# Editing a minibinder against ribosomal-protein-serine acetyltransferase

A tryptophan in a loop is the landmark of this site on ribosomal-protein-serine acetyltransferase from Bacillaceae. The site also includes a tyrosine and an arginine in loops, and phenylalanines in helices.

Target sequence: MFSLTVDKDIELQLFQLHHAEELYWLVETNRPYLREWLPWVDSISSPADYHSIIPLWQKQFNDYNGFNAGIRYRGRLVGSIGLHQIDWRNSQTSIGYYLSNGSQGKGIMTRTVKAILDYIFFEVGLNRVEIRCGTGNAKSRAIPERLGFKKEGVIRDGENLYGRFHDLIVYGMLFKEWSLKP

Starting minibinder, 94 residues: MTAKERYRQAIADLAAEARARGFETTSLELDSPDGSVAVFRLLVFAPLRPGDPDPGQRPPLHKPVLRYDSNDPEVVEAAIAEKAAELRRFLAER

A model of the two together, with the target as the first chain:
């Protein structure tokens, strides 16, 4: 099972089938909070949905084409982080993440993204990592801004959320930038 | 030979090993601006057939990576030996 130790409090684990109920309840108990920016939560109505999805995520990982991992804080599942598809031709990927409402304000996501960048740049061997955030999603944007990503532009109407189009801001980090950080 | 030169040569040797078995390969070197860190990556793909997408659009079958951040010969040779063993296991399964 793939796992990544972030620090003494935080561990990342590739989702396995036995996590399906736990993941469902993370989403269900945080649904009003998560659905503001994550419309896919509306497609998740029972643990059975994750029994179908998790094998697809495992195949994605085994095919070297990204993955989805749970974020454990002091043993409790509090969120998720993942690499979307890997563009091997251009040596780049993008990441997405979310955290439960009750776990905000503890530096968990900043520490997690930092560890994932180390993995992407030095273990996977990619040149660029991208994060796209809704321009109004202040919590999501704070992560790349805190970690020193470059704001590269805005994708106008880049996302349809519940019939409304929203702009996405694009943040990028390069190997040559990340490799110089202490 | 420097540690980076050793890693560069190791990637070239592993690529030749994979190509001798009929695989396609690409390689990538990423260097920090101050030379203190580098990544040497090999991608191993199935042979291309007419109508296949180009290698960059499909996942590799195997992806050895050597991270340079130390000149210690024991660290360097252990990392190379590990990736060579991994490649040889991959090749033996094919």
């Amino acid at each position: 099972m793939f796992s990544l130790t972030v620090d003494k409090d935080i561990e990342l684990q590739l989702f396995q089938l036995h996590h399906a109920e736990e993941l469902y309840w993370l989403v269900e108990t945080n649904r009003p909070y998560l659905r503001e920016w994550l419309p896919w939560v509306d497609s998740i109505s029972s643990p059975a949905d994750y029994h179908s999805i998790i094998p697809l995520w495992q195949k994605q990982f085994n095919d070297y084409n990204g993955f989805n991992a749970g974020i454990r804080y002091r043993g409790r599942l509090v969120g998720s982080i993942g690499l979307h598809q890997i563009d091997w031709r251009n040596s780049q990927t993008s990441i997405g993440y979310y955290l439960s409402n009750g776990s905000q304000g503890k530096g968990i996501m900043t520490r997690t993204v930092k560890a994932i960048l180390d993995y992407i740049f030095f273990e996977v061997g990619l040149n660029r990592v991208e994060i796209r955030c809704g321009t109004g999603n202040a919590k999501s944007r704070a992560i790349p801004e805190r970690l020193g990503f470059k704001k590269e532009g805005v994708i106008r109407d880049g996302e349809n959320l519940y019939g409304r189009f929203h702009d996405l801001i694009v943040y990028g980090m390069l190997f040559k930038e990340w490799s110089l950080k202490p | 030979m420097t540690a980076k030169e050793r890693y560069r040569q190791a990637i070239a040797d592993l690529a030749a090993e994979a190509r001798a078995r009929g695989f396609e390969t690409t390689s990538l070197e990423l260097d920090s601006p101050d030379g203190s860190v580098a990544v040497f990556r090999l991608l191993v793909f199935a042979p291309l057939r007419p109508g296949d997408p180009d290698p960059g659009q499909r996942p590799p079958l195997h992806k050895p990576v050597l991270r340079y951040d130390s000149n210690d010969p024991e660290v360097v040779e252990a990392a190379i030996a590990e990736k060579a063993a991994e490649l040889r296991r991959f090749l033996a399964e094919r």

All structures and outcomes here come from a structure prediction model and its scoring of the interface, with nothing measured in a lab.

At the start, the binder's strands lie against target Trp88, Phe122 and Phe175, while its loops reach target Tyr64, Trp88, Arg89, Lys176 and Leu180. Each variant edits the best binder so far, called the reference, and is compared with it.

1. What does p.Gln57Ser do? It brings a predicted gain and becomes the reference. This binder loop position only grazes target Arg89, whether as glutamine or as the smaller serine, so the contacts do not explain the improvement.

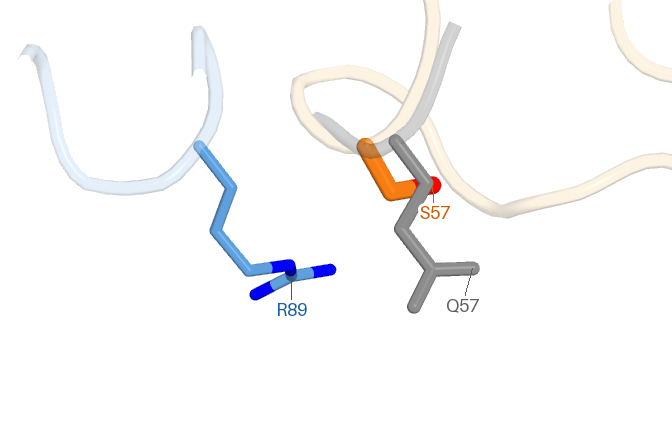
The p.Gln57Ser edit beside target Arg89, with the old side chain gray, the new one orange and the target blue. The close-ups each come from a single predicted structure, whose polar contacts are dashed; the text counts only contacts that most of the models share.

2. How does p.Leu48Arg + p.Arg67Met fare? It scores above the reference, and both edits are carried forward. Binder loop position 48 has no lasting target contact before or after. On the third strand, methionine rests against target Phe122, as arginine did. A nonpolar chain plausibly suits that ring, but neither edit can be credited alone.

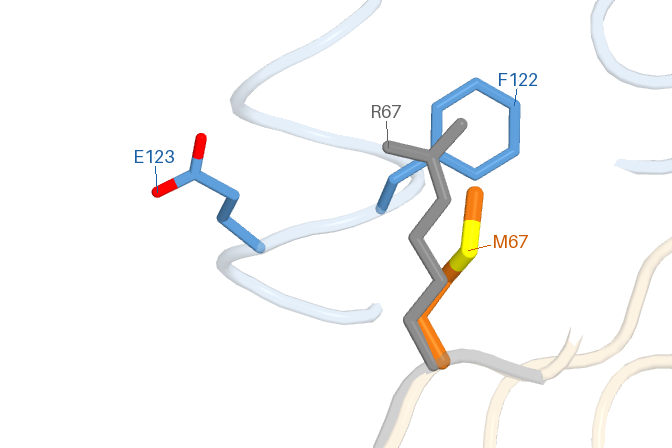
The p.Arg67Met edit with target Phe122 and Glu123.

3. What comes of p.Leu30Thr + p.Gly56Glu? Predicted binding is much weaker, and the binder cannot be placed reliably. In the reference, first-strand Leu30 lies against target Asn127 and Phe175, and loop Gly56 forms a backbone-to-backbone hydrogen bond with target Arg89. Threonine may cover the ring poorly, or glutamate may disturb the loop.

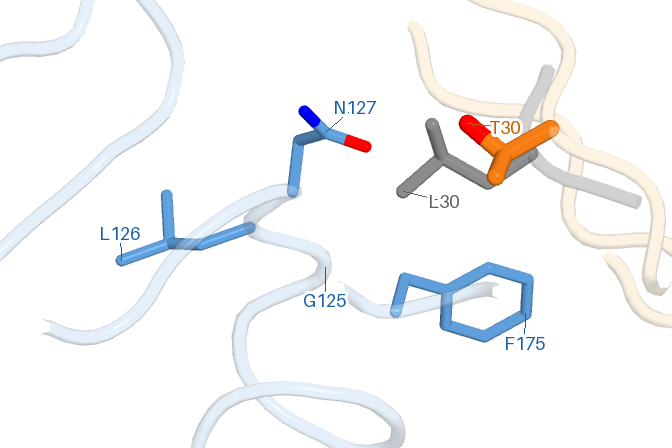
The p.Leu30Thr edit with target Gly125, Leu126, Asn127 and Phe175.

4. Where does p.Pro59Ile + p.Leu61Met rank? It scores far below the reference. Binder Pro59 brushed target Asp63 and Trp88, and Leu61 brushed target Tyr64; neither replacement holds a contact. The binder shifts, and target Arg89 loses its salt bridge to binder Asp54 and its hydrogen bond to Gly56. The original residues may help shape their loop.

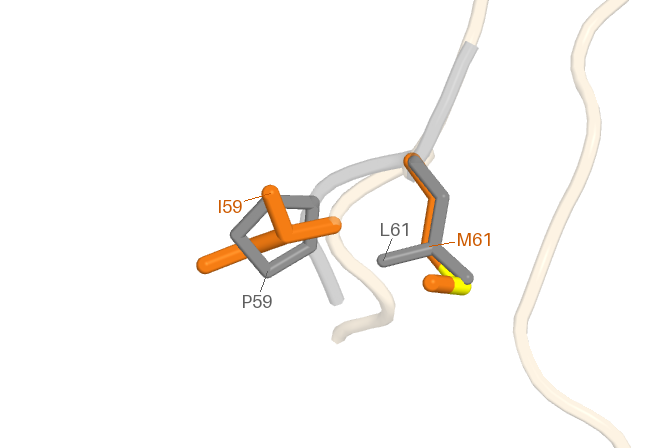
The p.Pro59Ile + p.Leu61Met edits, with the old binder laid onto the new pose and no target residue near enough to draw.

5. What is the effect of p.Gly56Asp + p.Tyr68Lys? The predicted effect is negative. Binder Asp56 keeps the backbone bond to target Arg89 and adds packing and a salt bridge. On the third strand, where tyrosine had no steady contact, Lys68 reaches target Phe122 and pairs with Glu123. Nearby contacts rearrange, with binder Val65 leaving target Glu123 and Met67 leaving Phe122, which may outweigh the new charge pairs.

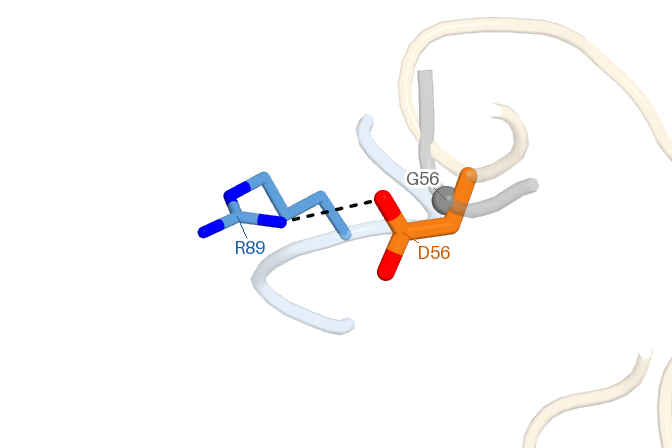
The p.Gly56Asp edit with target Arg89.

6. What happens with p.Pro59Leu? The result is a large predicted loss, with no dependable binding arrangement. Since binder Pro59 only skims target Asp63 and Trp88, its value probably lies in how its ring restrains the loop backbone. That also fits variant 4, which put isoleucine here.

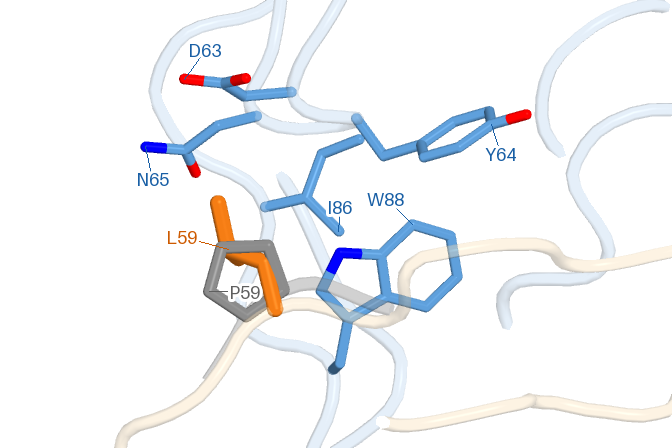
The p.Pro59Leu variant laid onto the earlier pose, with target Asp63, Tyr64 and Trp88 among the residues drawn.

7. How does p.Val65Tyr compare? It is far inferior by the score. Binder Val65, on the third strand, sits against target Glu123, whereas the variant's placement is uncertain. A compact, strand-favoring valine may fit where a large ring cannot.

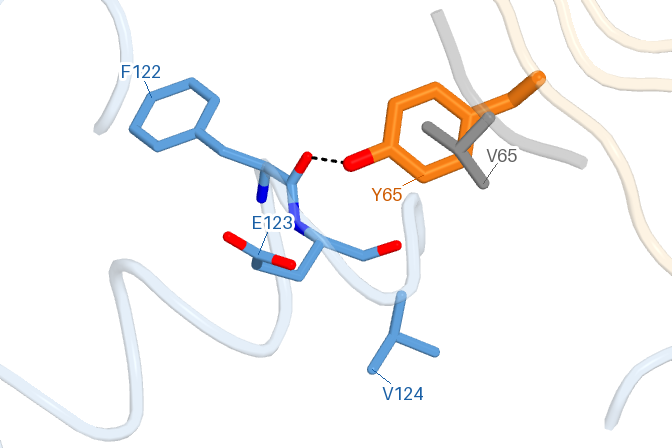
The p.Val65Tyr edit with target Phe122, Glu123 and Val124.

8. What follows from p.Arg41Leu + p.Asp54Gly? Predicted binding is far weaker, and the model settles on no convincing complex. Binder Arg41, on the second strand, lay against target Trp88 and hydrogen-bonded to Ser91 and the Gly125 backbone. Leucine's side chain cannot make those bonds, and glycine cannot replace the loop's salt bridge to target Arg89. Either loss could be responsible.

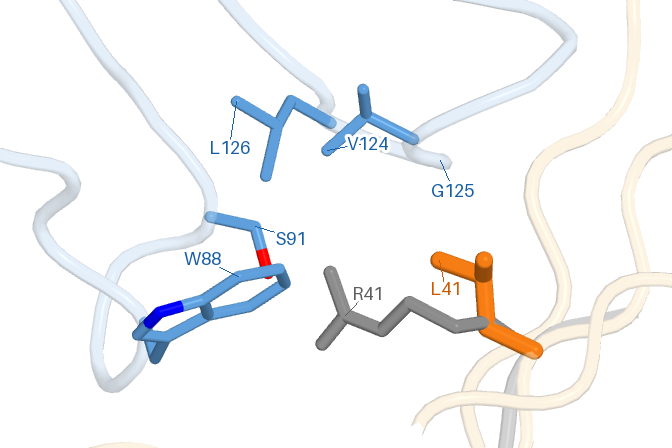
The p.Arg41Leu edit laid onto the earlier pose, with target residues including Trp88, Ser91 and Gly125.

9. What does p.Lys63Pro do? Its predicted effect is strongly negative. The binder's loop lysine touched target Tyr64, Trp88 and Val124, while proline keeps only Tyr64. Binder Pro64 and Leu66 gain contacts as Val65 and Met67 lose theirs, suggesting that the constrained backbone displaces the adjoining strand.

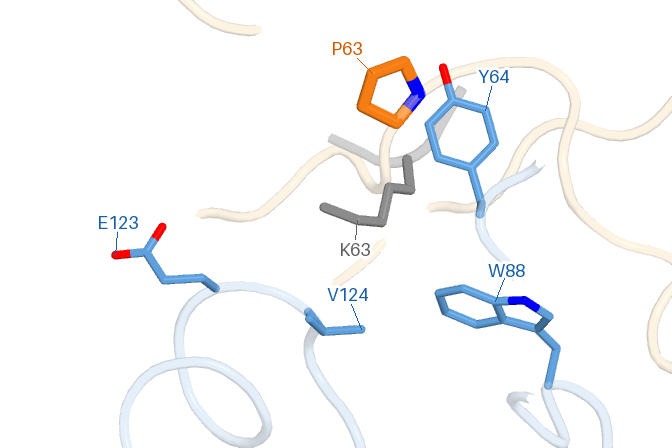
The p.Lys63Pro edit with target Tyr64, Trp88, Glu123 and Val124.

10. How does p.Leu43Phe + p.Lys63Arg fare? It scores far below the reference and yields no trustworthy pose. Binder Leu43, on the second strand, and Lys63 both leaned on target Trp88. The bulkier replacements may crowd that ring, though their effects cannot be separated.

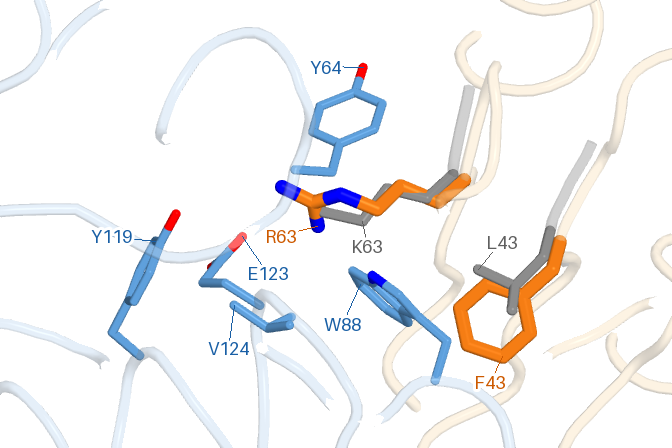
The p.Leu43Phe + p.Lys63Arg edits with target Tyr64, Trp88, Tyr119, Glu123 and Val124.

11. What about p.Gly56Asp alone? It scores about level with the reference, which stays in place. Aspartate again adds packing and a salt bridge to the backbone bond with target Arg89, showing that extra contacts need not help. This points to p.Tyr68Lys, alone or in combination, as the likely source of the loss in variant 5.

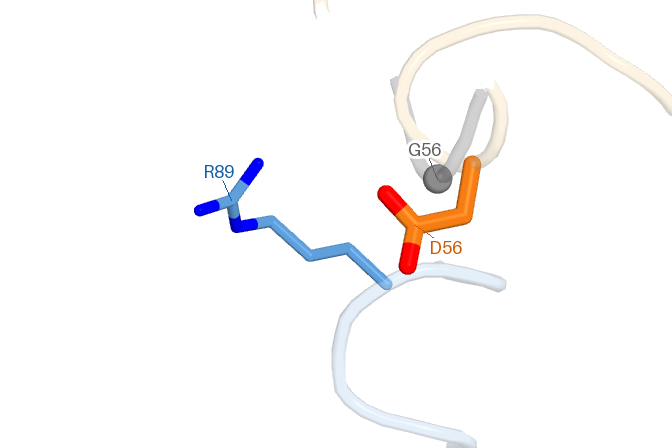
The p.Gly56Asp edit beside target Arg89.

12. What comes of p.Leu43Arg + p.Asp54Gln? A large predicted loss follows, and the binder's position becomes unclear. A charged group replaces the leucine against target Trp88, and neutral glutamine removes the salt bridge to target Arg89. As in variant 8, binder Asp54 changes alongside another residue, so its own importance remains unresolved.

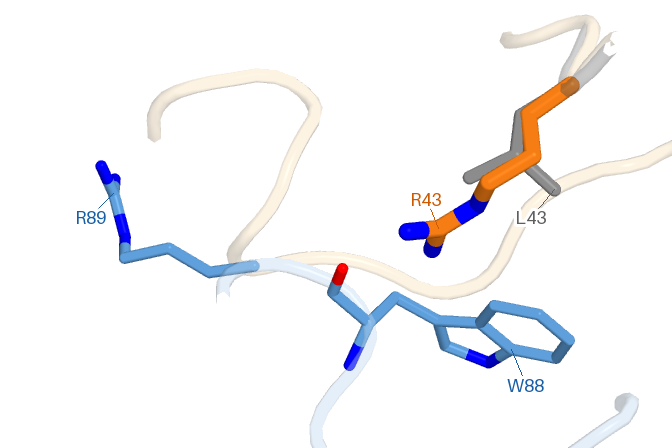
The p.Leu43Arg edit laid onto the earlier pose, with target Trp88 and Arg89.

13. Where does p.Val39Trp + p.Ser57His rank? By the score it is much inferior, with no reliable fit to the target. Binder Val39, on the second strand, nestled against target Phe122 and Phe175, while loop Ser57 hardly met Arg89. Tryptophan is plausibly too large beside those rings, but histidine may also contribute.

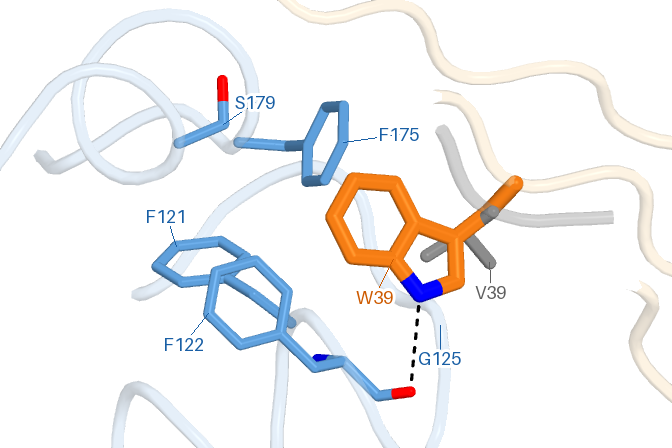
The p.Val39Trp edit with target Phe121, Phe122, Gly125, Phe175 and Ser179.

14. What is the effect of p.Lys63Val + p.Met67Arg? Predicted binding is stronger, and this variant becomes the reference. Binder Val63 keeps target Tyr64 and Trp88 but gives up Val124, and the restored Arg67 still lies against target Phe122. A compact nonpolar residue may suit the rings around position 63, although either edit could supply the gain.

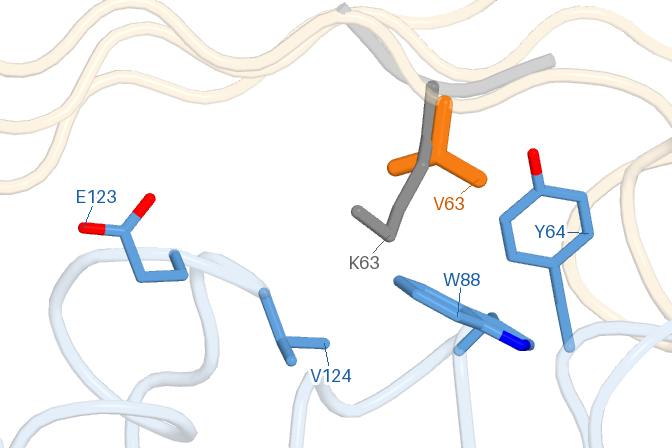
The p.Lys63Val edit with target Tyr64, Trp88, Glu123 and Val124.

15. How does p.Val63Trp compare? It scores far below the new reference. Tryptophan retains target Tyr64 and Trp88 and reaches Val124, but binder Pro60 loses target Tyr64 and binder Val65 loses Glu123. The large ring appears to fit at its neighbors' expense.

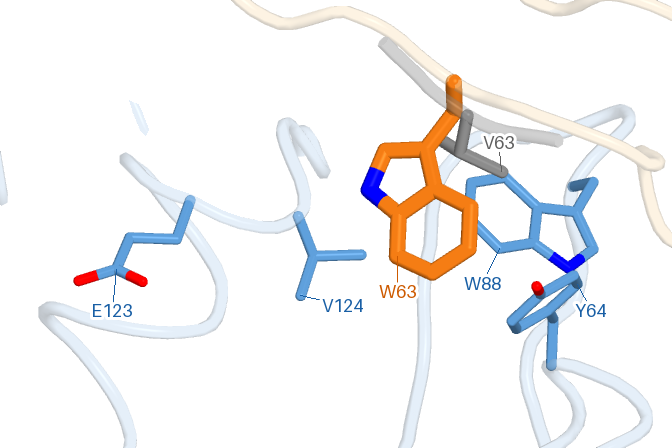
The p.Val63Trp edit with target Tyr64, Trp88, Glu123 and Val124.

16. What happens with p.Pro33Asp + p.Val63Met? The pair gives a predicted loss. Binder loop residue 33 still meets target Lys176, but both it and Asp34 lose target Leu180. Methionine adds target Val124 to valine's contacts, and binder Val37 gains target Ser179. Lost nonpolar packing on Leu180 or the longer chain at 63 could account for the result.

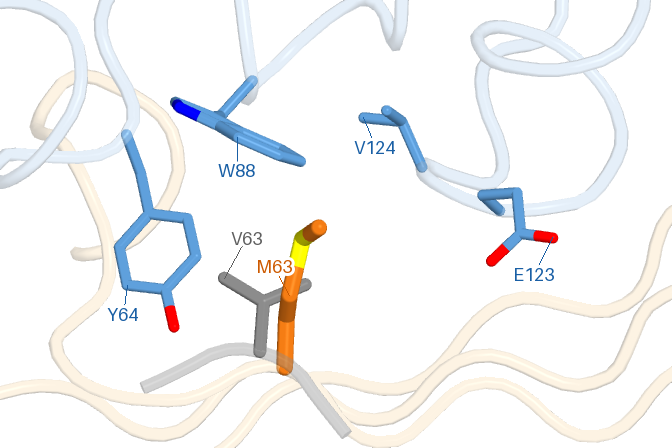
The p.Val63Met edit with target Tyr64, Trp88, Glu123 and Val124.

The best design overall is variant 14, which scores far above the start and has a confidently predicted interface. It carries p.Leu48Arg + p.Gln57Ser + p.Lys63Val, with position 67 back at its original arginine.

Final sequence: MTAKERYRQAIADLAAEARARGFETTSLELDSPDGSVAVFRLLVFAPRRPGDPDPGSRPPLHVPVLRYDSNDPEVVEAAIAEKAAELRRFLAER

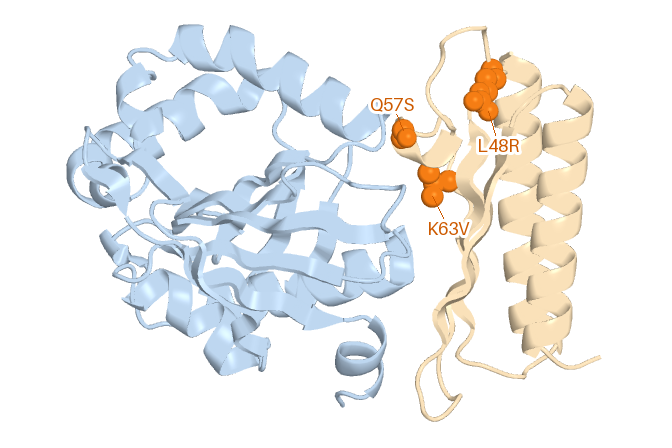
The final complex, with the target pale blue, the binder pale orange and side chains that differ from the start as orange spheres.

For this target, the predictions favor modestly sized nonpolar side chains against its aromatic rings: binder Leu43 on target Trp88, Pro60 and Val63 on target Tyr64 and Trp88, Val39 on target Phe122 and Phe175, and Leu30 on target Phe175. Binder Val65, Arg67 and Pro33 extend the packing to target Glu123, Phe122 and Leu180, respectively. The favored design also keeps binder Arg41 for hydrogen bonds to target Ser91 and Gly125, and a backbone bond from position 56 to target Arg89. Much of this rests on paired edits or modelled contacts alone.

The clearest things to avoid, according to the predictions, are replacing binder Pro59, putting proline or tryptophan at 63, and putting tyrosine at 65. Paired edits also caution against bulk at 39 and 43 and against removing the acid at 54. Added salt bridges bring no predicted gain here, and preserving loop shape and close packing appears to matter more.